Changing an antibody against a putative Se/S carrier protein-like domain

The target was a putative Se/S carrier protein-like domain from Actinomycetota, and the binder was an antibody Fv. No binding was measured: the structures and the outcomes were all computed.

Target: MLGEAGGPTLGVIVFHTTSAAIKADKVLRQTSFATKLVPTPRHLSSDCGLAIRFNWIDKDGVAATLAAQSVEISAIHPLAPKR

Starting antibody: VH: QVQLQESGPGLVKPSETLSLTCTVSGGSISDDGYEWGWIRQPPGKGLEWIGSIDAYEFTFYNPSLKSRVTISVDTSKNQFSLKMNSMTAADTAVYYCARLSKGVSSSSSSSVIYLFDYWGQGTLVTVSS VL: QSALTQPPSVSGAPGQRVAISCTGSSANIGLGHSVHWYQQLPRTAPKLLIYGSSKRPSGVPDRFSGSQSGTSASLVITGLQPEDEADYFCQSYDSSSREDVFGTGTKVTVL

Predicted complex (target, then binder):
Amino acid sequence: MLGEAGGPTLGVIVFHTTSAAIKADKVLRQTSFATKLVPTPRHLSSDCGLAIRFNWIDKDGVAATLAAQSVEISAIHPLAPKR
Amino acid sequence: QVQLQESGPGLVKPSETLSLTCTVSGGSISDDGYEWGWIRQPPGKGLEWIGSIDAYEFTFYNPSLKSRVTISVDTSKNQFSLKMNSMTAADTAVYYCARLSKGVSSSSSSSVIYLFDYWGQGTLVTVSS
Amino acid sequence: QSALTQPPSVSGAPGQRVAISCTGSSANIGLGHSVHWYQQLPRTAPKLLIYGSSKRPSGVPDRFSGSQSGTSASLVITGLQPEDEADYFCQSYDSSSREDVFGTGTKVTVL
Repeated sequence: MLGEAGGPTLGVIVFHTTSAAIKADKVLRQTSFATKLVPTPRHLSSDCGLAIRFNWIDKDGVAATLAAQSVEISAIHPLAPKR
Repeated sequence: QVQLQESGPGLVKPSETLSLTCTVSGGSISDDGYEWGWIRQPPGKGLEWIGSIDAYEFTFYNPSLKSRVTISVDTSKNQFSLKMNSMTAADTAVYYCARLSKGVSSSSSSSVIYLFDYWGQGTLVTVSS
Repeated sequence: QSALTQPPSVSGAPGQRVAISCTGSSANIGLGHSVHWYQQLPRTAPKLLIYGSSKRPSGVPDRFSGSQSGTSASLVITGLQPEDEADYFCQSYDSSSREDVFGTGTKVTVL
């Protein structure tokens, strides 16, 4: 328990368009991943104001699901404290 | 139930720095569903957003105040703070801390929701010689 | 700095209907960002009254209602009561300046 690294527990997917973000939300709601459509974190640059928040441990599964459904993403960012 | 309480001096001299602290109880300042904001109201006037800080300590400021404002958190005390440099008589106001709730409008949703759902009682800060 | 425009005051007799407009721009309300309303009773902090343009928090009477269309929003009070005498502020998010913006405020007077 002690000495566990302080890596991110959450991530966010940002998109080029609002329609891509909405499609991603619909696709991911059909899975068991815990995801949520959220406002794009204000410190991130993005082409649209909507993003998907997800548990970082699920990153590869979430990314693979969106790719399988041809949902184009702009980037995936960890959400971690600014230090 | 979340409660917010402002603390700090009620009197500041011209050109000096205002320092206020908001203590949060009944909720965690680290919850990433929320941001923590400062809003001020000059006597008899409207509300002006000063800025906010998120759970990741990124800050967002009113562009007209940005050069003089710093907002910070102390997660160990569940507190966030405002520093505002170079105070003048025009900065005399009631200062509120508030919780900013974040969301997305459902169904027709290209829209975002940023709203202030819990407010402190406010503290009057007078800038006077 | 951007502000949402509200009439400075409106008035009505008890039981009447009053409406408060909130006019923004293509960078805030016109993008479809939700409008929230706050009631500020004399010498008190603002309190959330309407959120998501039309939703009421628990404890807010149904005589308060809100709507949004185009670049504007409206708060309507039906069955006006003496305790509704307060200042009312709208608020939204402005994407161009990345600010949380308040309206100029409206004083409601009950005659």

Residues are numbered sequentially along each chain. The target's site combined a nonpolar patch (Ile22, Leu37, Val38, Pro39 and Leu50), a loop carrying Arg42 and His43, strand residues Leu10 and Arg53, and the tail from Leu79 to Lys82.

The first step combined heavy Y56F, S109G, V112A and Y114F. Tyr56 had lain against the target's Leu79 and Ala80, its backbone hydrogen-bonded to that of Lys82. Ser109 had grazed the nonpolar patch, Val112 had rested on Pro39, and Tyr114 on Pro39 and Arg42. The variant was predicted to bind far worse. It had no reliable pose, so the cause could not be traced.

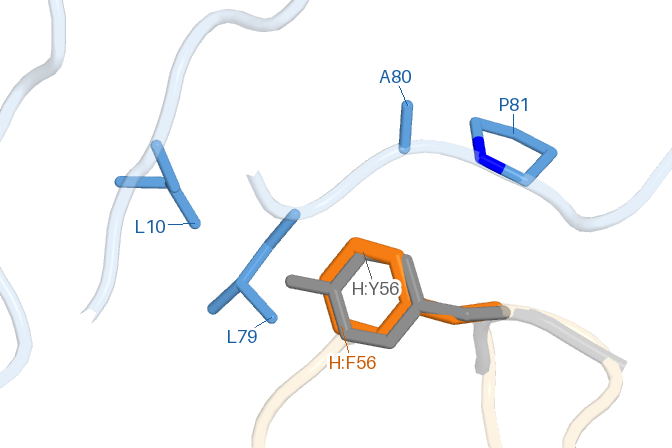
Heavy Y56F near target Leu10 and Leu79 to Pro81, with the old side chain gray, the new one orange and target residues blue. The close-ups each come from a single predicted structure, whose polar contacts are dashed; the discussion ignores those that don't recur across predictions.

Next came heavy Y56A and F60D, replacing the ring against the target's tail and a ring on Arg42 and His43. The pair was expected to reduce affinity sharply. The model could not place the antibody with confidence, perhaps because both changes gave up nonpolar surface.

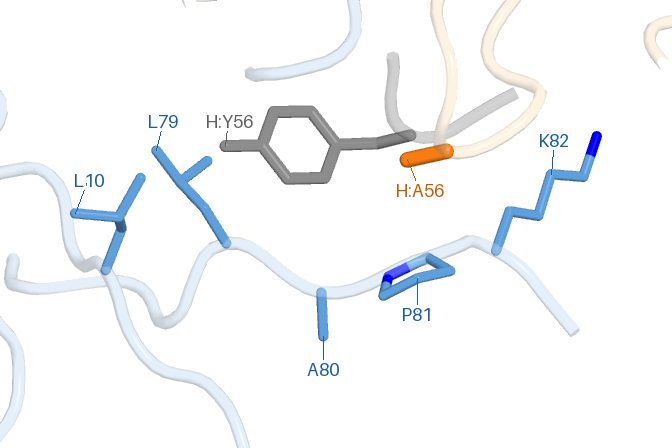
Heavy Y56A beside target Leu10 and Leu79 to Lys82.

Heavy S52T, F58D and G103N were then tried with light D100G. Ser52 and Gly103 had only brushed the target's Arg42 and Pro39, respectively, while Phe58 had packed on His43 and Lys82, and light Asp100 had formed a salt bridge with Arg42. Binding was predicted to be badly impaired. The pose was uncertain, and losing either the ring or the charge could have contributed.

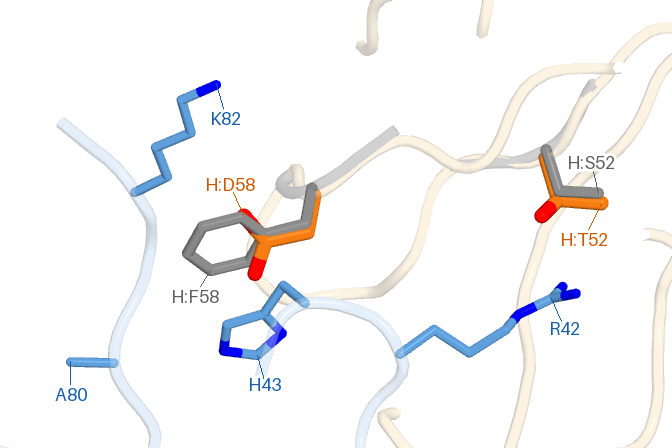
Heavy F58D and S52T with target Arg42, His43, Ala80 and Lys82.

Light D100R alone changed that same partner of the target's Arg42. It was predicted to be very harmful, and no dependable pose emerged. Most likely, an attraction had become a repulsion between two arginines.

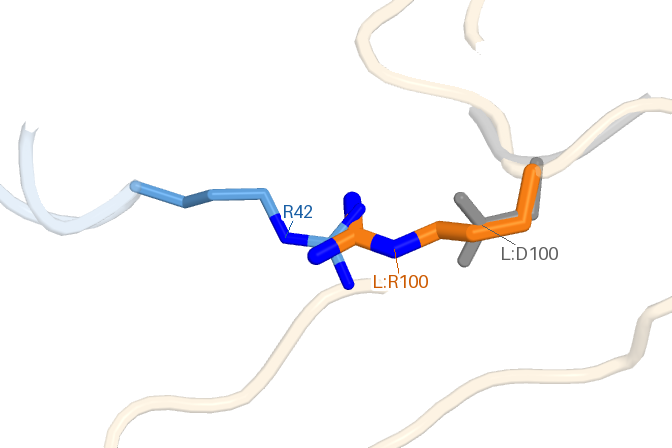
Light D100R next to target Arg42.

The following step paired heavy D54Y, where the aspartate had skimmed the target's His43, with light Y93L, where the tyrosine had packed on Arg42. This antibody was predicted to bind much worse. Its placement was unresolved, though crowding near His43 or loss of the ring beside Arg42 was plausible.

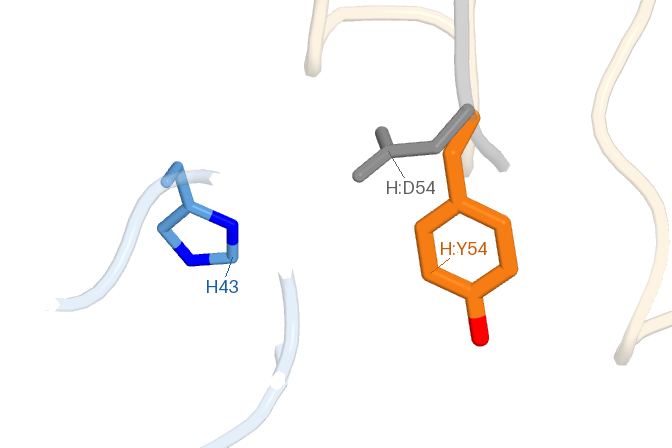
Heavy D54Y near target His43.

Heavy E35D, G103N, V104L and Y114L followed. Glu35 had made another salt bridge to the target's Arg42, Val104 had nestled among Leu37, Val38, Pro39 and Leu50, and Gly103 and Tyr114 had bordered Pro39. A large loss of affinity was expected. No convincing complex formed, but even similar side chains differ in reach and shape, which may have mattered here.

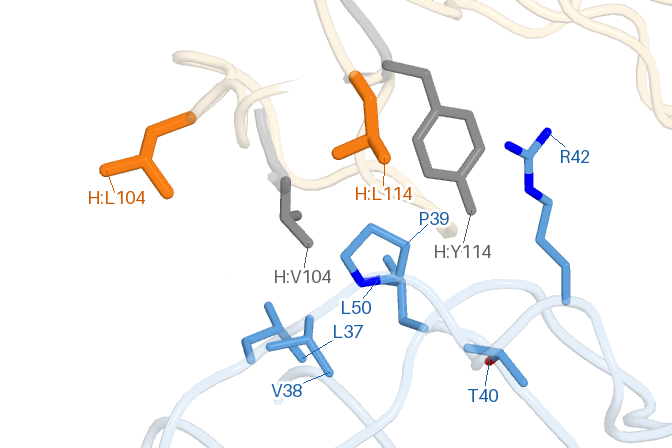
Heavy V104L and Y114L with target Leu37 to Thr40, Arg42 and Leu50.

Heavy E35R, F60S, G103H and Y114S replaced the glutamate paired with the target's Arg42, two rings against that arginine, and the glycine near Pro39. Together they were predicted to impair binding severely. With no trustworthy pose, charge repulsion and lost packing were both reasonable suspects.

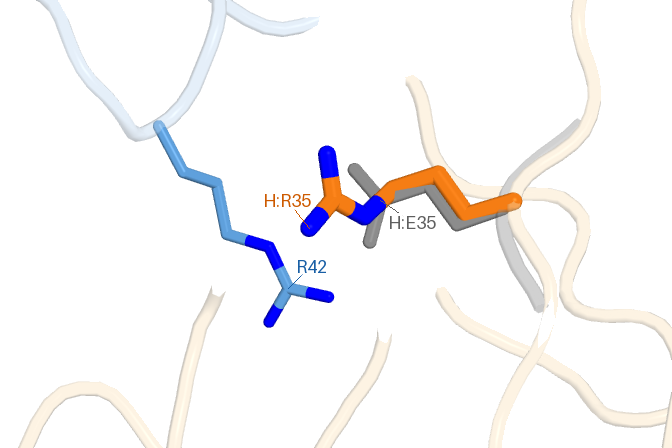
Heavy E35R beside target Arg42.

Another step brought heavy S52G, D54T, F58L and L100Y. Ser52 and Leu100 had lightly touched the target's Arg42, Asp54 had grazed His43, and Phe58 had lain on His43 and Lys82. The prediction was for far worse binding. The model settled on no clear arrangement, leaving the cause open. All the variants up to here were set aside, and the starting antibody remained the best design so far.

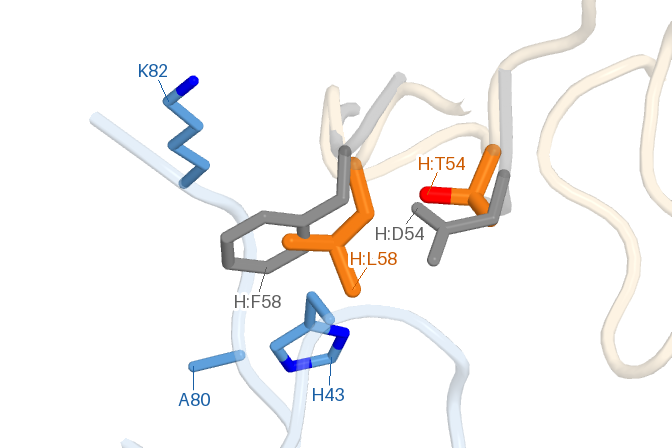
Heavy F58L and D54T with target His43, Ala80 and Lys82.

Heavy S106L changed a CDR-H3 serine that had made no lasting contact with the target. It was expected to enhance affinity, and the variant became the best design so far. The leucine packed on the target's Ile22 and Leu37, probably covering nonpolar surface that the small, polar serine had left unused.

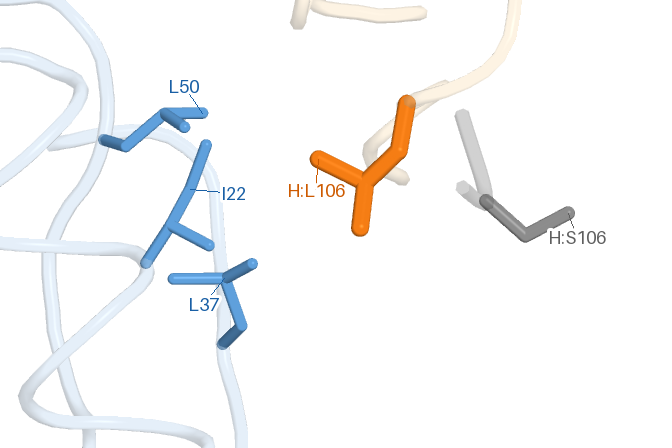
Heavy S106L with target Ile22, Leu37 and Leu50.

On that background, heavy S52D replaced the serine at the fringe of the target's Arg42. It was predicted to be harmless but no help, and was not kept. The aspartate did form a salt bridge with Arg42. That arginine already had acidic partners, so another may have barely repaid the cost of shedding its water.

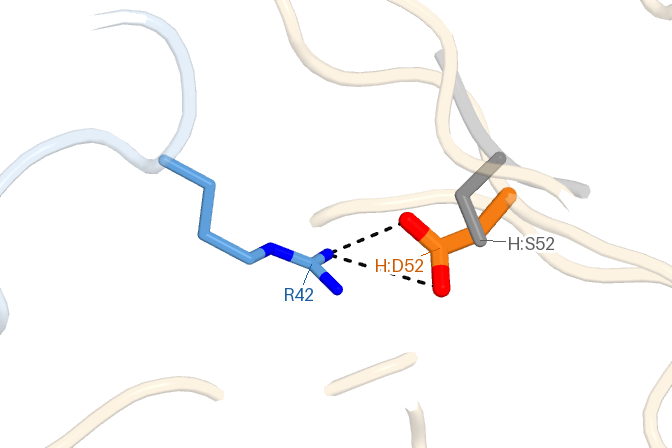
Heavy S52D next to target Arg42.

Heavy D32N altered the CDR-H1 aspartate that had packed against the target's Arg53 and formed a salt bridge with it. The variant was predicted to bind worse and was dropped. Asparagine still hydrogen-bonded to Arg53, and since the two side chains are nearly the same shape, the missing charge was the likely cause.

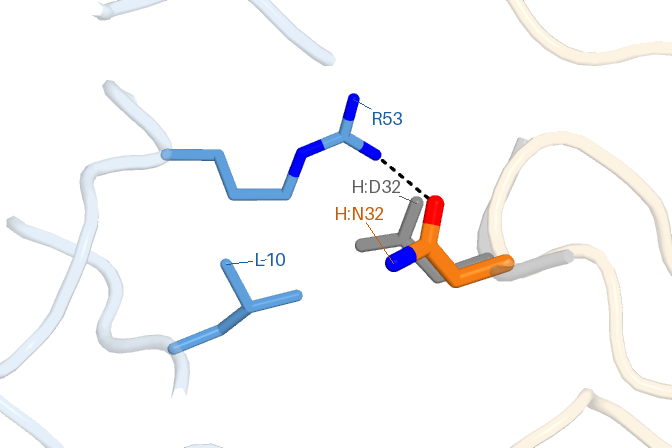
Heavy D32N with target Leu10 and Arg53.

Heavy F58Y and F60L came together in CDR-H2, where Phe58 had rested on the target's His43 and Lys82, and Phe60 on Arg42 and His43. The pair was predicted to improve binding, and both changes were carried forward. Tyr58 kept the same partners, while Leu60 packed only on Arg42. These contacts did not explain the gain, although they suggested that position 60 could do without a ring.

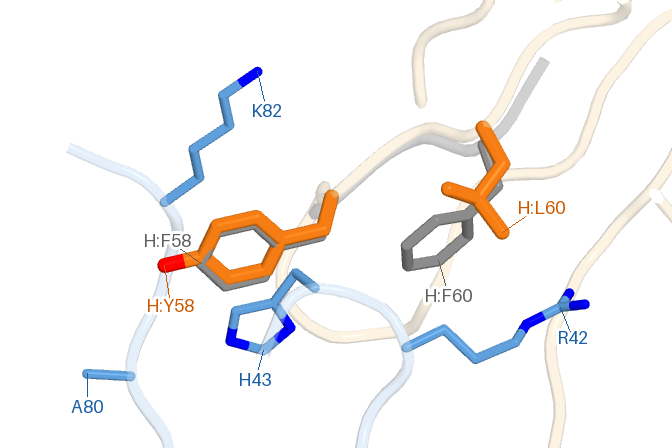
Heavy F58Y and F60L with target Arg42, His43, Ala80 and Lys82.

Then heavy K102Q, G103P and L106Q were combined with light R98I. Lys102 and Gly103 had brushed the target's Pro39, and Leu106 had covered Ile22 and Leu37. Light Arg98, originally hydrogen-bonded to the Arg42 backbone, by now only skirted Arg42 to Leu44. The set was expected to reduce affinity greatly and was discarded. Gln102 grazed Pro39 and Gly49, but the other new residues made no steady contact, and the antibody shifted. Heavy Asp32 gained a salt bridge with Lys36, while heavy Tyr56 moved onto Leu10 and Pro41, losing Ala80 and its backbone bond to Lys82. Heavy Val104 lost Leu37. A polar residue at 106 and a loop-stiffening proline may have loosened the hold of CDR-H3.

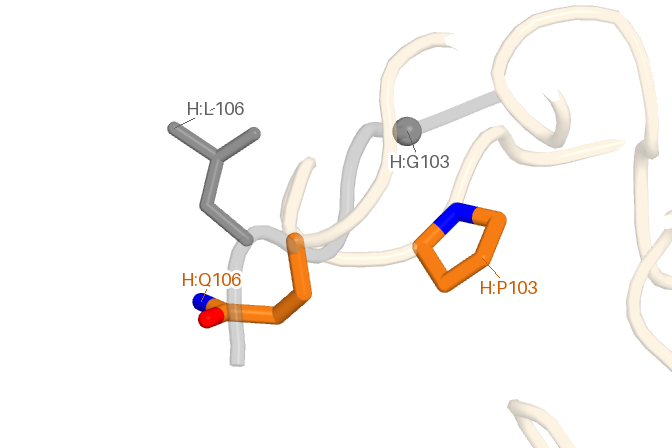
Heavy L106Q and G103P, with no target residue near enough to be drawn.

Heavy Y58F, V104E and Y114F were tried with light D100E. Tyr58 had packed on the target's His43 and Lys82, Val104 on the nonpolar patch, and Tyr114 on Pro39 and Arg42, while light Asp100 had paired with Arg42. This combination was predicted to be very harmful and was not retained. No credible pose was found. Putting a charge on the nonpolar patch was a likely problem, though it was never tested alone.

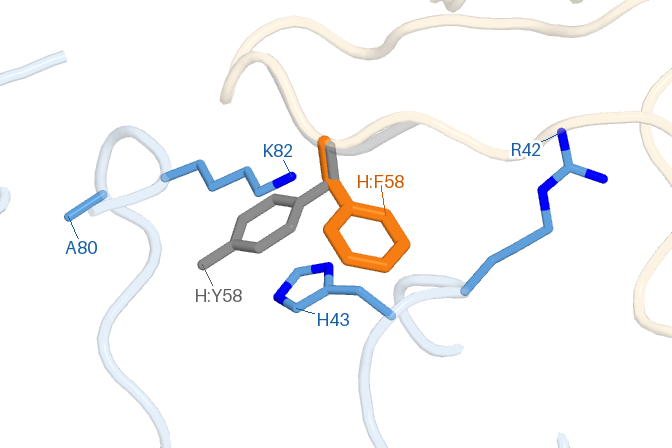
Heavy Y58F near target Arg42, His43, Ala80 and Lys82.

Heavy S30G and Y114D were next combined with light Y93F and D100S. Ser30 had glanced off the target's Met1, and the other residues had all met Arg42, with Tyr114 also on Pro39. Much worse binding was predicted, so the best design so far stood. The complex was poorly defined, possibly because Arg42 lost both a neighbouring ring and an established salt bridge.

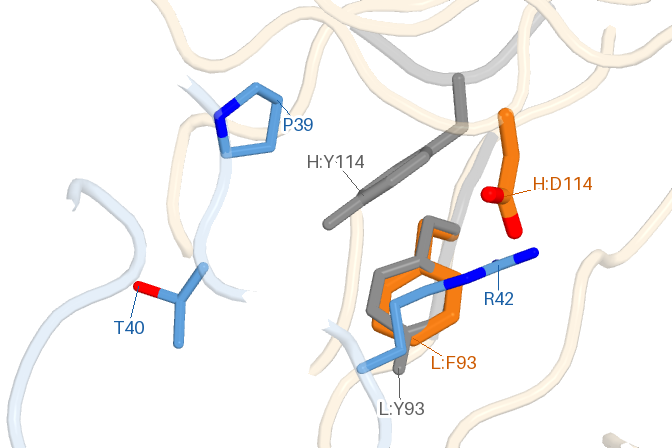
Heavy Y114D and light Y93F with target Pro39, Thr40 and Arg42.

Heavy S52T, A55M and Y114F then joined light R98K. Ser52 and light Arg98 had only grazed the target's Arg42 loop, Ala55 had brushed Met1, and Tyr114 had packed on Pro39 and Arg42. The set was predicted to be helpful and was kept. Thr52 hydrogen-bonded to Arg42, and light Lys98 to its backbone. Phe114 kept the tyrosine's partners, Met55 made no steady contact, and heavy Asp32 now packed on Leu10. The new hydrogen bonds may have helped, but no single change could be credited. S52T and Y114F had both appeared in rejected variants, a reminder that a poor combination does not condemn each member.

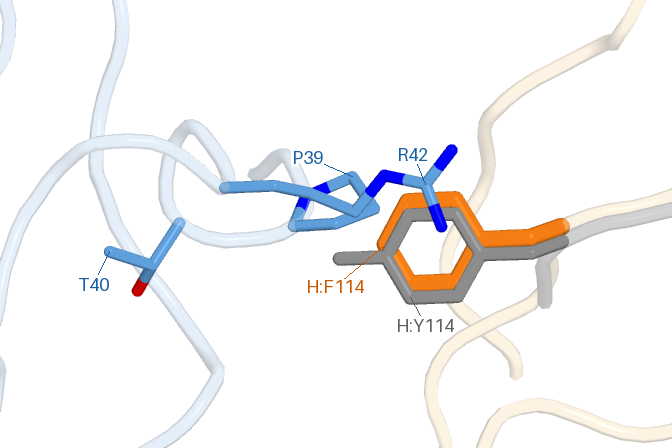
Heavy Y114F with target Pro39, Thr40 and Arg42.

That antibody was the best overall, with a confidently modelled interface, and was predicted to bind far better than the start. It carried heavy S52T, A55M, F58Y, F60L, S106L and Y114F, plus light R98K.

Final antibody: VH: QVQLQESGPGLVKPSETLSLTCTVSGGSISDDGYEWGWIRQPPGKGLEWIGTIDMYEYTLYNPSLKSRVTISVDTSKNQFSLKMNSMTAADTAVYYCARLSKGVSLSSSSSVIFLFDYWGQGTLVTVSS VL: QSALTQPPSVSGAPGQRVAISCTGSSANIGLGHSVHWYQQLPRTAPKLLIYGSSKRPSGVPDRFSGSQSGTSASLVITGLQPEDEADYFCQSYDSSSKEDVFGTGTKVTVL

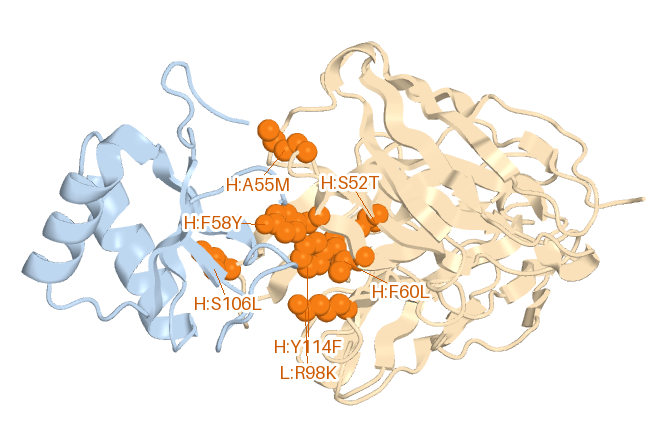
The final complex, with the target pale blue, the antibody pale orange and the changed side chains as orange spheres.

The predictions favored a binder that surrounded the target's Arg42, with acids at heavy 35 and light 100, rings at heavy 114 and light 93, leucine at heavy 60, and hydrogen-bond partners at heavy 52 and light 98. They also favored nonpolar side chains at heavy 104, 106 and 112 over the patch from Ile22 to Pro39, an acid at heavy 32 for Arg53, and aromatic residues at heavy 56 and 58 against the tail and His43. The clearest evidence, from single changes, was for leucine at heavy 106 and aspartate at heavy 32 and light 100. The predictions argued against reversing the charge at light 100 or neutralizing heavy 32, and an extra acid beside Arg42 brought nothing. Less certainly, since these changes came in groups, they warned against putting polar groups on the nonpolar patch or trading the interface rings for small or charged residues.